The target is a single-stranded DNA-binding protein from Caudoviricetes, possibly one domain of it.

Target sequence: MAIMAKKVSATARTASGREVRVYGELTADGSQVAVWSKAAHYGFYNLSRFDGGTLTASSFRKLLGVES

Starting binder, a 90-residue minibinder: SNVLVKEFAFELKGYTIPTKILRNGDILTIQHALNDKDGDFLLLAAAKVDISEKDPEFEVDLFSSDEEKKKKYRKLLEEAVKEAVKRYKQ

All structures and binding outcomes below were computed, not measured, and no experiment has yet tested them.

## Variant 1: p.Leu44Glu

This mutation replaced a greasy side chain with an acidic one on the binder's fourth strand. In the starting design, which was the first running best, Leu44 packed against the target's His41 and Phe44.

Introduce p.Leu44Glu, and what you got was a predicted decline in binding. The model no longer settled on a dependable placement for the complex, so no new contacts could be read for Glu44. The likely reason is that a charged carboxylate is a poor substitute for leucine against the ring of Phe44. The starting design remained the running best.

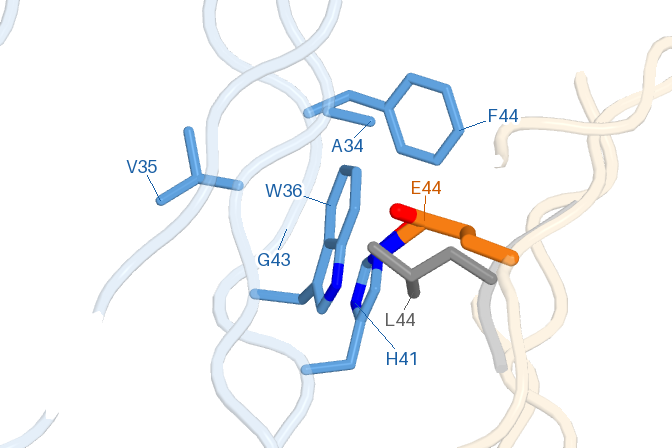
Close-up of p.Leu44Glu, with the old side chain in gray, the new one in orange and the target's residues in blue, including His41 and Phe44. These views use one predicted model apiece and draw its polar contacts as dashes; the discussion ignores those that don't recur across predictions.

## Variant 2: p.Leu22Trp

Leu22 sat on the binder's second strand, at the margin of the interface, where it made only slight contact with the target's Gln32. The mutation put a much larger aromatic side chain there.

On the matter of p.Leu22Trp, predicted binding suffered. The modeled complex lost its well-defined arrangement, leaving no trustworthy contacts for Trp22. Perhaps the bulky, hydrophobic indole was hard to accommodate at an edge that offered it little to pack against. The starting design was kept.

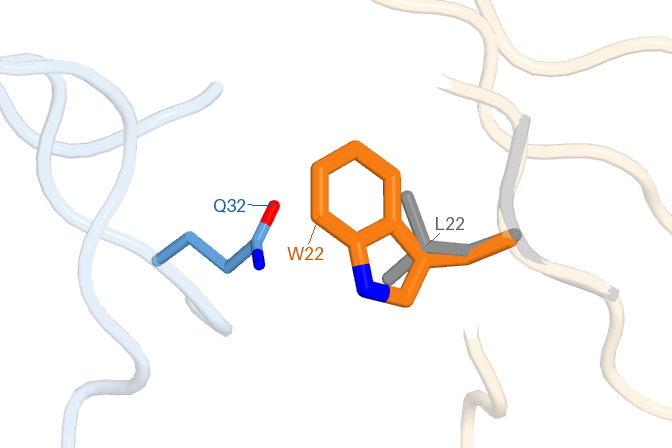
Close-up of p.Leu22Trp, laid onto the earlier design's pose, beside the target's Gln32.

## Variant 3: p.Gln31Lys

Gln31, on the binder's third strand, did two jobs: it hydrogen-bonded to the target's Gln32 and packed on the target's Phe44. The mutation exchanged its neutral amide for a longer, positively charged side chain.

Next to the running best, the p.Gln31Lys variant was predicted to bind the target worse. The position of the binder on the target became uncertain, so it could not be said what Lys31 touched. Lysine lacks the amide that paired with Gln32, and its charge probably suited this spot less well. The starting design still stood.

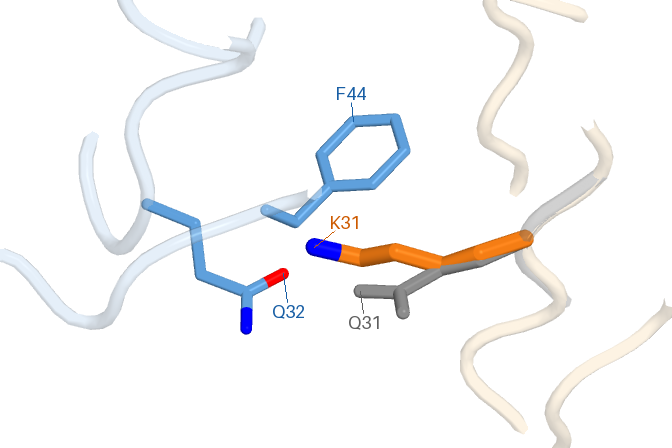
Close-up of p.Gln31Lys, laid onto the earlier design's pose, with the target's Gln32 and Phe44.

## Variant 4: p.Leu22Arg

This mutation returned to the binder's second strand, again starting from Leu22 and its marginal contact with the target's Gln32. It introduced a long, positively charged side chain.

Record for p.Leu22Arg. Predicted outcome: no real change in affinity. Arg22 held no lasting contact with the target. A charged side chain can remain in water at the edge of an interface, which may be why arginine was tolerated where tryptophan was not. With nothing gained, the running best was unchanged.

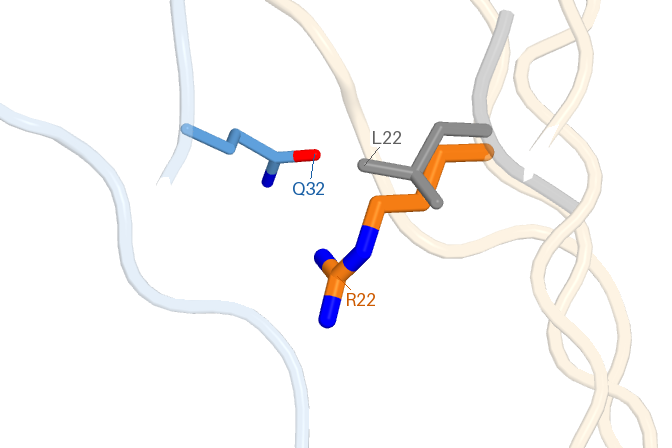
Close-up of p.Leu22Arg, near the target's Gln32.

## Variant 5: p.Asp61Ala

Asp61 lay on the binder's fifth strand, where its side chain hydrogen-bonded to the backbone of the target's Ala28, in a loop. The mutation cut that side chain back to a methyl group.

Judged against the running best, p.Asp61Ala conferred no clear change in predicted binding to the target. Ala61 made no lasting contact of its own, and the hydrogen bond was gone. The bond made by aspartate therefore seemed to be worth little overall. The starting design was carried forward again.

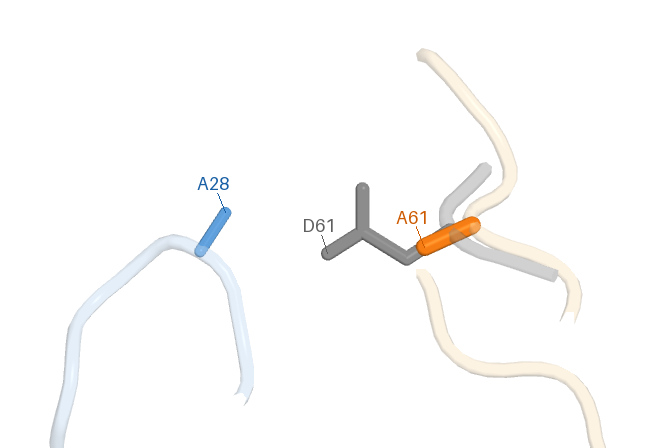
Close-up of p.Asp61Ala, facing the target's Ala28.

## Variant 6: p.Phe63Arg

Phe63, also on the binder's fifth strand, had the broadest set of contacts in the interface. Its ring packed against the target's Glu25, Thr27, Ala34, Trp36 and Phe44. The mutation replaced that ring with a long, positively charged chain.

If we introduced p.Phe63Arg, what we saw was looser predicted binding. The model gave no reliable position for the complex, and a nearby acidic residue, the target's Glu25, did not rescue it. Arginine probably could not make up for the lost aromatic packing. The mutation was not kept.

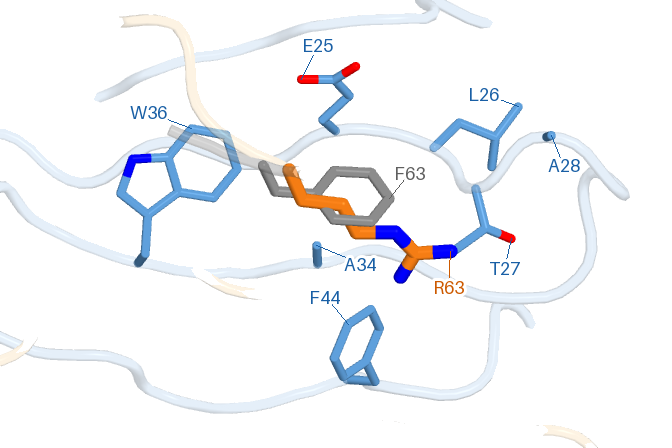
Close-up of p.Phe63Arg, laid onto the earlier design's pose, among target residues including Glu25, Trp36 and Phe44.

## Variant 7: p.Phe63Asn

The same binder position was changed again, from the same starting phenylalanine with the same target neighbors. Asparagine is uncharged, but it is small and polar.

Introduce p.Phe63Asn, and what you got was a predicted decline in binding. Once more the modeled pose was not dependable, so any contacts of Asn63 remain unknown. A short amide offers far less surface than a phenyl ring, which probably left the target's Trp36 and Phe44 poorly covered. The running best stayed as it was.

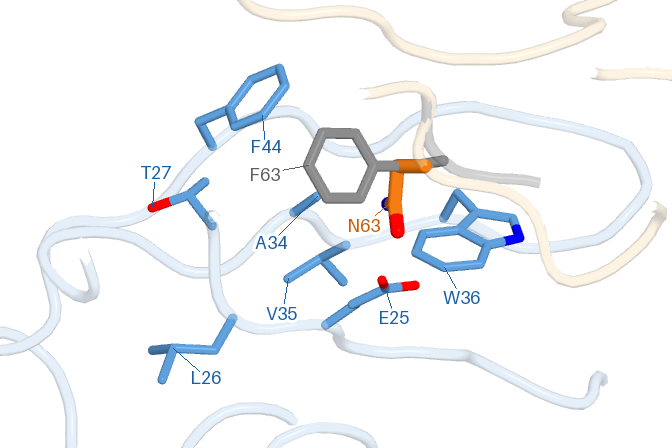
Close-up of p.Phe63Asn, laid onto the earlier design's pose, with target residues including Thr27, Trp36 and Phe44.

## Variant 8: p.Phe63Gln

Glutamine also took the place of Phe63, facing the same group of target residues. It carries the same amide as asparagine on a longer chain, so it tested whether extra reach would help a polar group here.

On the matter of p.Phe63Gln, predicted binding suffered. The complex again lacked a clear arrangement. Added length did not appear to compensate for the missing ring, which fits a site that prefers hydrophobic bulk to polarity. Phe63 was retained.

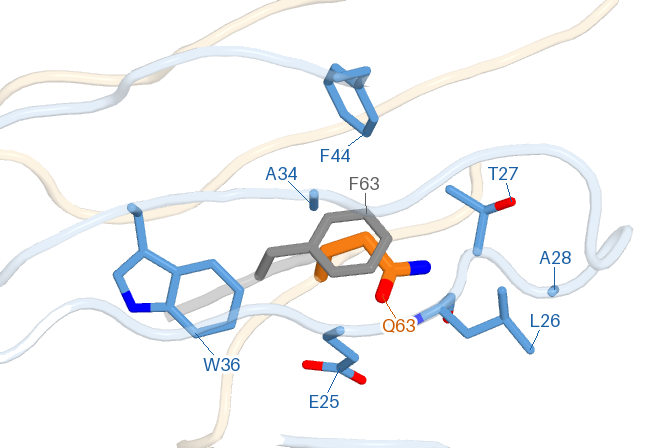
Close-up of p.Phe63Gln, with target residues including Glu25, Ala34, Trp36 and Phe44.

## Variant 9: p.Val49Ile

Val49 was on the binder's fourth strand, next in sequence to Lys48, but had no lasting contact with the target. The mutation made a hydrophobic side chain slightly larger while keeping its branched shape.

Next to the running best, the p.Val49Ile variant was predicted to bind the target about equally well. Ile49 made no lasting contact with the target either. So mild a change, away from the interface, would be expected to matter little. The starting design was kept.

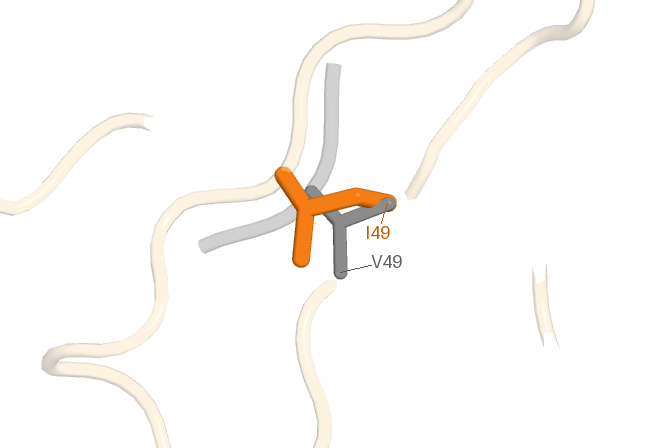
Close-up of p.Val49Ile, where no target residue is close enough to be drawn.

## Variant 10: p.Ser64Leu

Ser64 occupied a binder loop just after Phe63 and only grazed the target's Trp36. The mutation exchanged a small polar side chain for a larger hydrophobic one.

Record for p.Ser64Leu. Predicted outcome: loss of affinity. No trustworthy pose emerged, so the contacts cannot show what went wrong. One possibility is that the added bulk disturbed the loop between Phe63 and Ser65, both of which touched the target. The mutation was set aside.

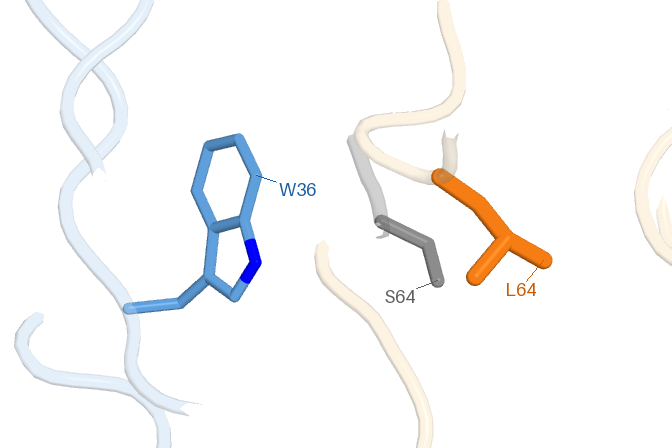
Close-up of p.Ser64Leu, laid onto the earlier design's pose, near the target's Trp36.

## Variant 11: p.Gln31Asn

This mutation went back to the binder's third strand, where Gln31 hydrogen-bonded to the target's Gln32 and packed on its Phe44. Asparagine kept the amide but shortened the side chain.

Judged against the running best, p.Gln31Asn conferred much improved predicted binding to the target. Asn31 preserved both the hydrogen bond to Gln32 and the packing on Phe44. Elsewhere, the binder's Leu44 gained packing against the target's Ala34 and Gly43. The shorter amide may have allowed a closer fit around it, though the contacts alone do not prove this. This variant became the running best.

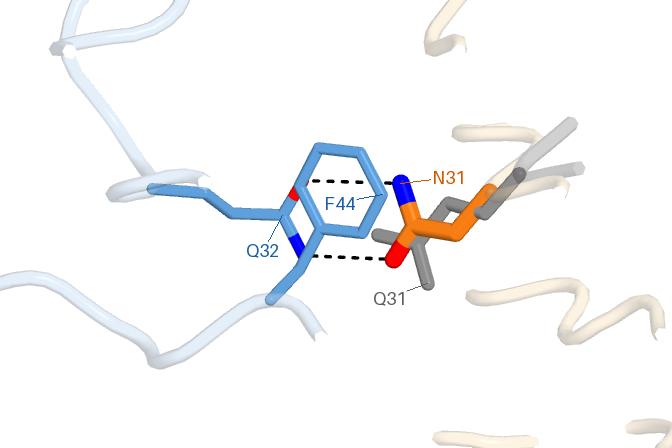
Close-up of p.Gln31Asn, with the target's Gln32 and Phe44.

## Variant 12: p.Phe63Met

Now built on the Asn31 design, this mutation replaced the ring of Phe63 with a flexible hydrophobic chain. Phe63 still packed on the target's Glu25, Thr27, Ala34, Trp36 and Phe44.

If we introduced p.Phe63Met, what we saw was much looser predicted binding. Met63 kept most of those contacts but lost Thr27. The binder's Ser65 lost its hydrogen bond to the target's Trp36, and Leu44 exchanged packing on Gly43 for packing on Trp36. Like charges also came close together: the binder's Asp61 with the target's Glu25, and the binder's Lys70 with the target's Lys7. Hydrophobicity alone was evidently not enough, and the aromatic ring probably mattered in itself. The Asn31 design remained the running best.

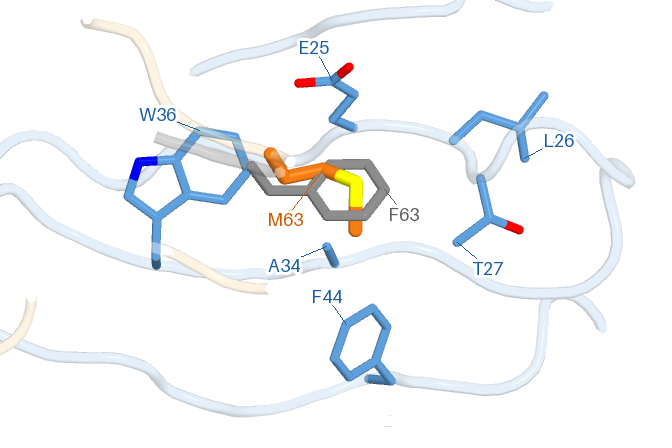
Close-up of p.Phe63Met, with target residues including Glu25, Thr27, Trp36 and Phe44.

## Variant 13: p.Asp61Gln

In the running best, Asp61 on the binder's fifth strand still hydrogen-bonded to the backbone of the target's Ala28. The mutation removed its negative charge and supplied a longer, neutral amide.

Introduce p.Asp61Gln, and what you got was a predicted improvement in binding. The side chain of Gln61 hydrogen-bonded to the backbone of both Leu26 and Ala28 on the target, and it packed on Thr27 and Ala28. The binder's Leu44 lost its contact with Gly43, evidently a tolerable price. Greater reach without a charge probably suited this stretch of exposed backbone. The design with Asn31 and Gln61 became the running best.

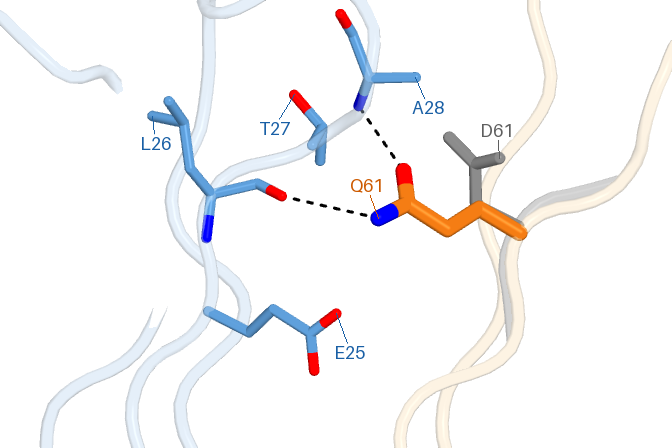
Close-up of p.Asp61Gln, with the target's Glu25, Leu26, Thr27 and Ala28.

## Variant 14: p.Leu44Glu

The glutamate mutation was tried again, now on the improved design. Here the binder's Leu44 packed on the target's Ala34, His41 and Phe44.

On the matter of p.Leu44Glu, predicted binding suffered. This time the contacts were readable: Glu44 still packed on His41 and Phe44, and its side chain hydrogen-bonded to the backbone of Tyr42 and Gly43. Yet packing on Ala34 disappeared, as did the hydrogen bond between the binder's Ser65 and the target's Trp36. The new polar contacts probably did not repay the cost of placing a charge in a hydrophobic patch. Leu44 was kept.

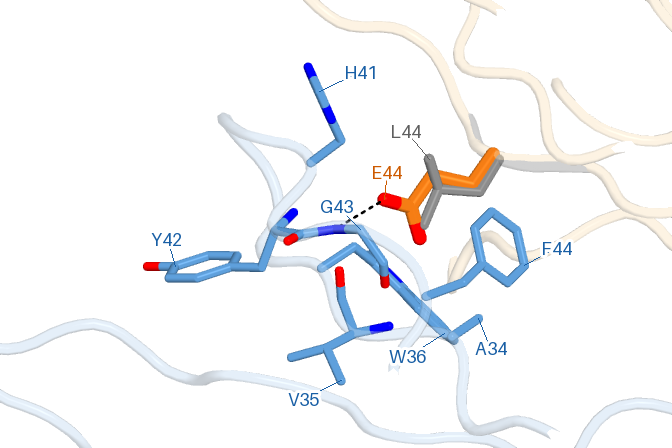
Close-up of p.Leu44Glu in the improved design, with target residues including Ala34, His41, Tyr42, Gly43 and Phe44.

## Variant 15: p.Lys48Ile

Lys48, on the binder's fourth strand, packed on the target's Asp29 and formed a salt bridge with it. Isoleucine removed the positive charge and left a branched hydrophobic side chain.

Next to the running best, the p.Lys48Ile variant was predicted to bind the target far worse. The modeled complex had no dependable pose. Isoleucine cannot form a salt bridge, so Asp29 probably lost its oppositely charged partner. The running best was unchanged.

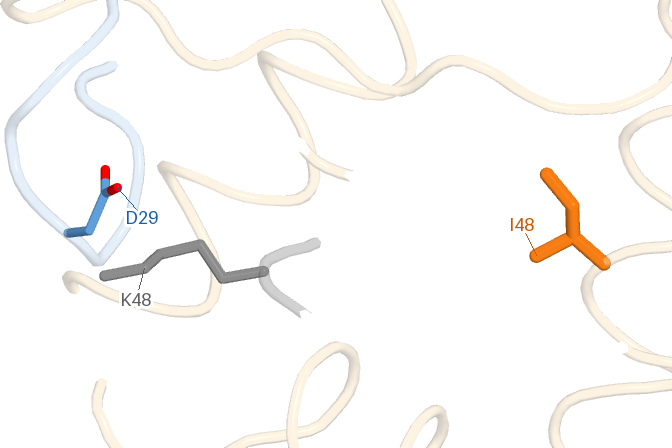
Close-up of p.Lys48Ile, laid onto the earlier design's pose, facing the target's Asp29.

## Variant 16: p.His32Leu

His32 lay on the binder's third strand beside Asn31, and had only slight contact with the target's Phe44. The mutation substituted a hydrophobic side chain for the imidazole.

Record for p.His32Leu. Predicted outcome: no real change in affinity. Leu32 made the same slight contact with Phe44. A position that touches the target so lightly probably has little influence on binding. The design with Asn31 and Gln61 therefore finished as the overall best, predicted to bind far better than the starting design.

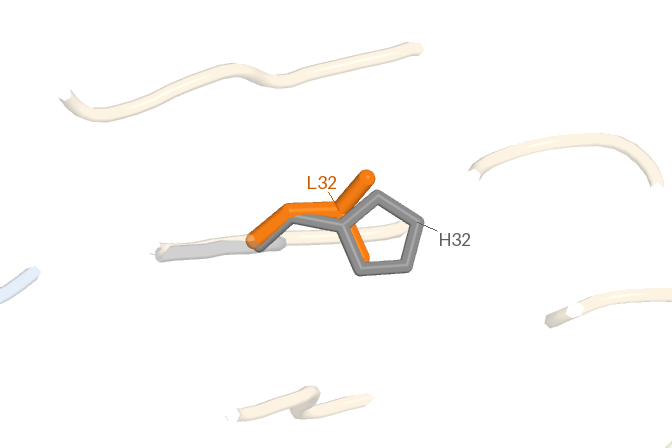
Close-up of p.His32Leu, where no target residue is close enough to be drawn.

Final binder: SNVLVKEFAFELKGYTIPTKILRNGDILTINHALNDKDGDFLLLAAAKVDISEKDPEFEVQLFSSDEEKKKKYRKLLEEAVKEAVKRYKQ

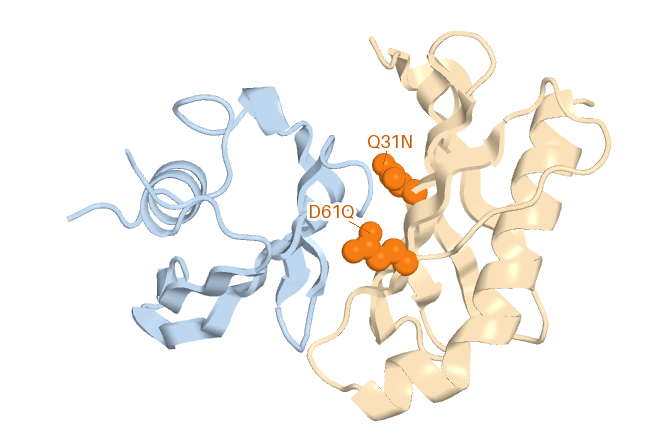
The whole final complex, with the target in pale blue, the binder in pale orange, and the side chains that differ from the start, Asn31 and Gln61, as orange spheres.

## What this target wants from a binder

The predictions favor an aromatic side chain at binder position 63, set among the target's Glu25, Thr27, Ala34, Trp36 and Phe44. Arginine, asparagine, glutamine and methionine all fell short of phenylalanine there. Position 44 favors leucine against Ala34, His41 and Phe44; glutamate did worse in both designs that carried it.

Position 31 favors a short, neutral amide that can reach Gln32 while packing on Phe44. Asparagine surpassed glutamine, and lysine was worse than glutamine. Position 61 favors glutamine, which can bond to the backbone of Leu26 and Ala28; aspartate and alanine were about equal to each other. Position 48 favors a positive charge opposite Asp29, although isoleucine was the only alternative tried.

At the edges, avoid tryptophan at position 22 and leucine at position 64. Arginine at 22, isoleucine at 49 and leucine at 32 made little difference, so those mutations offer little leverage. Phe41, Ala33, Ala46 and Ser65 also touch the target in the final model, but they were never varied, and their importance remains an open question.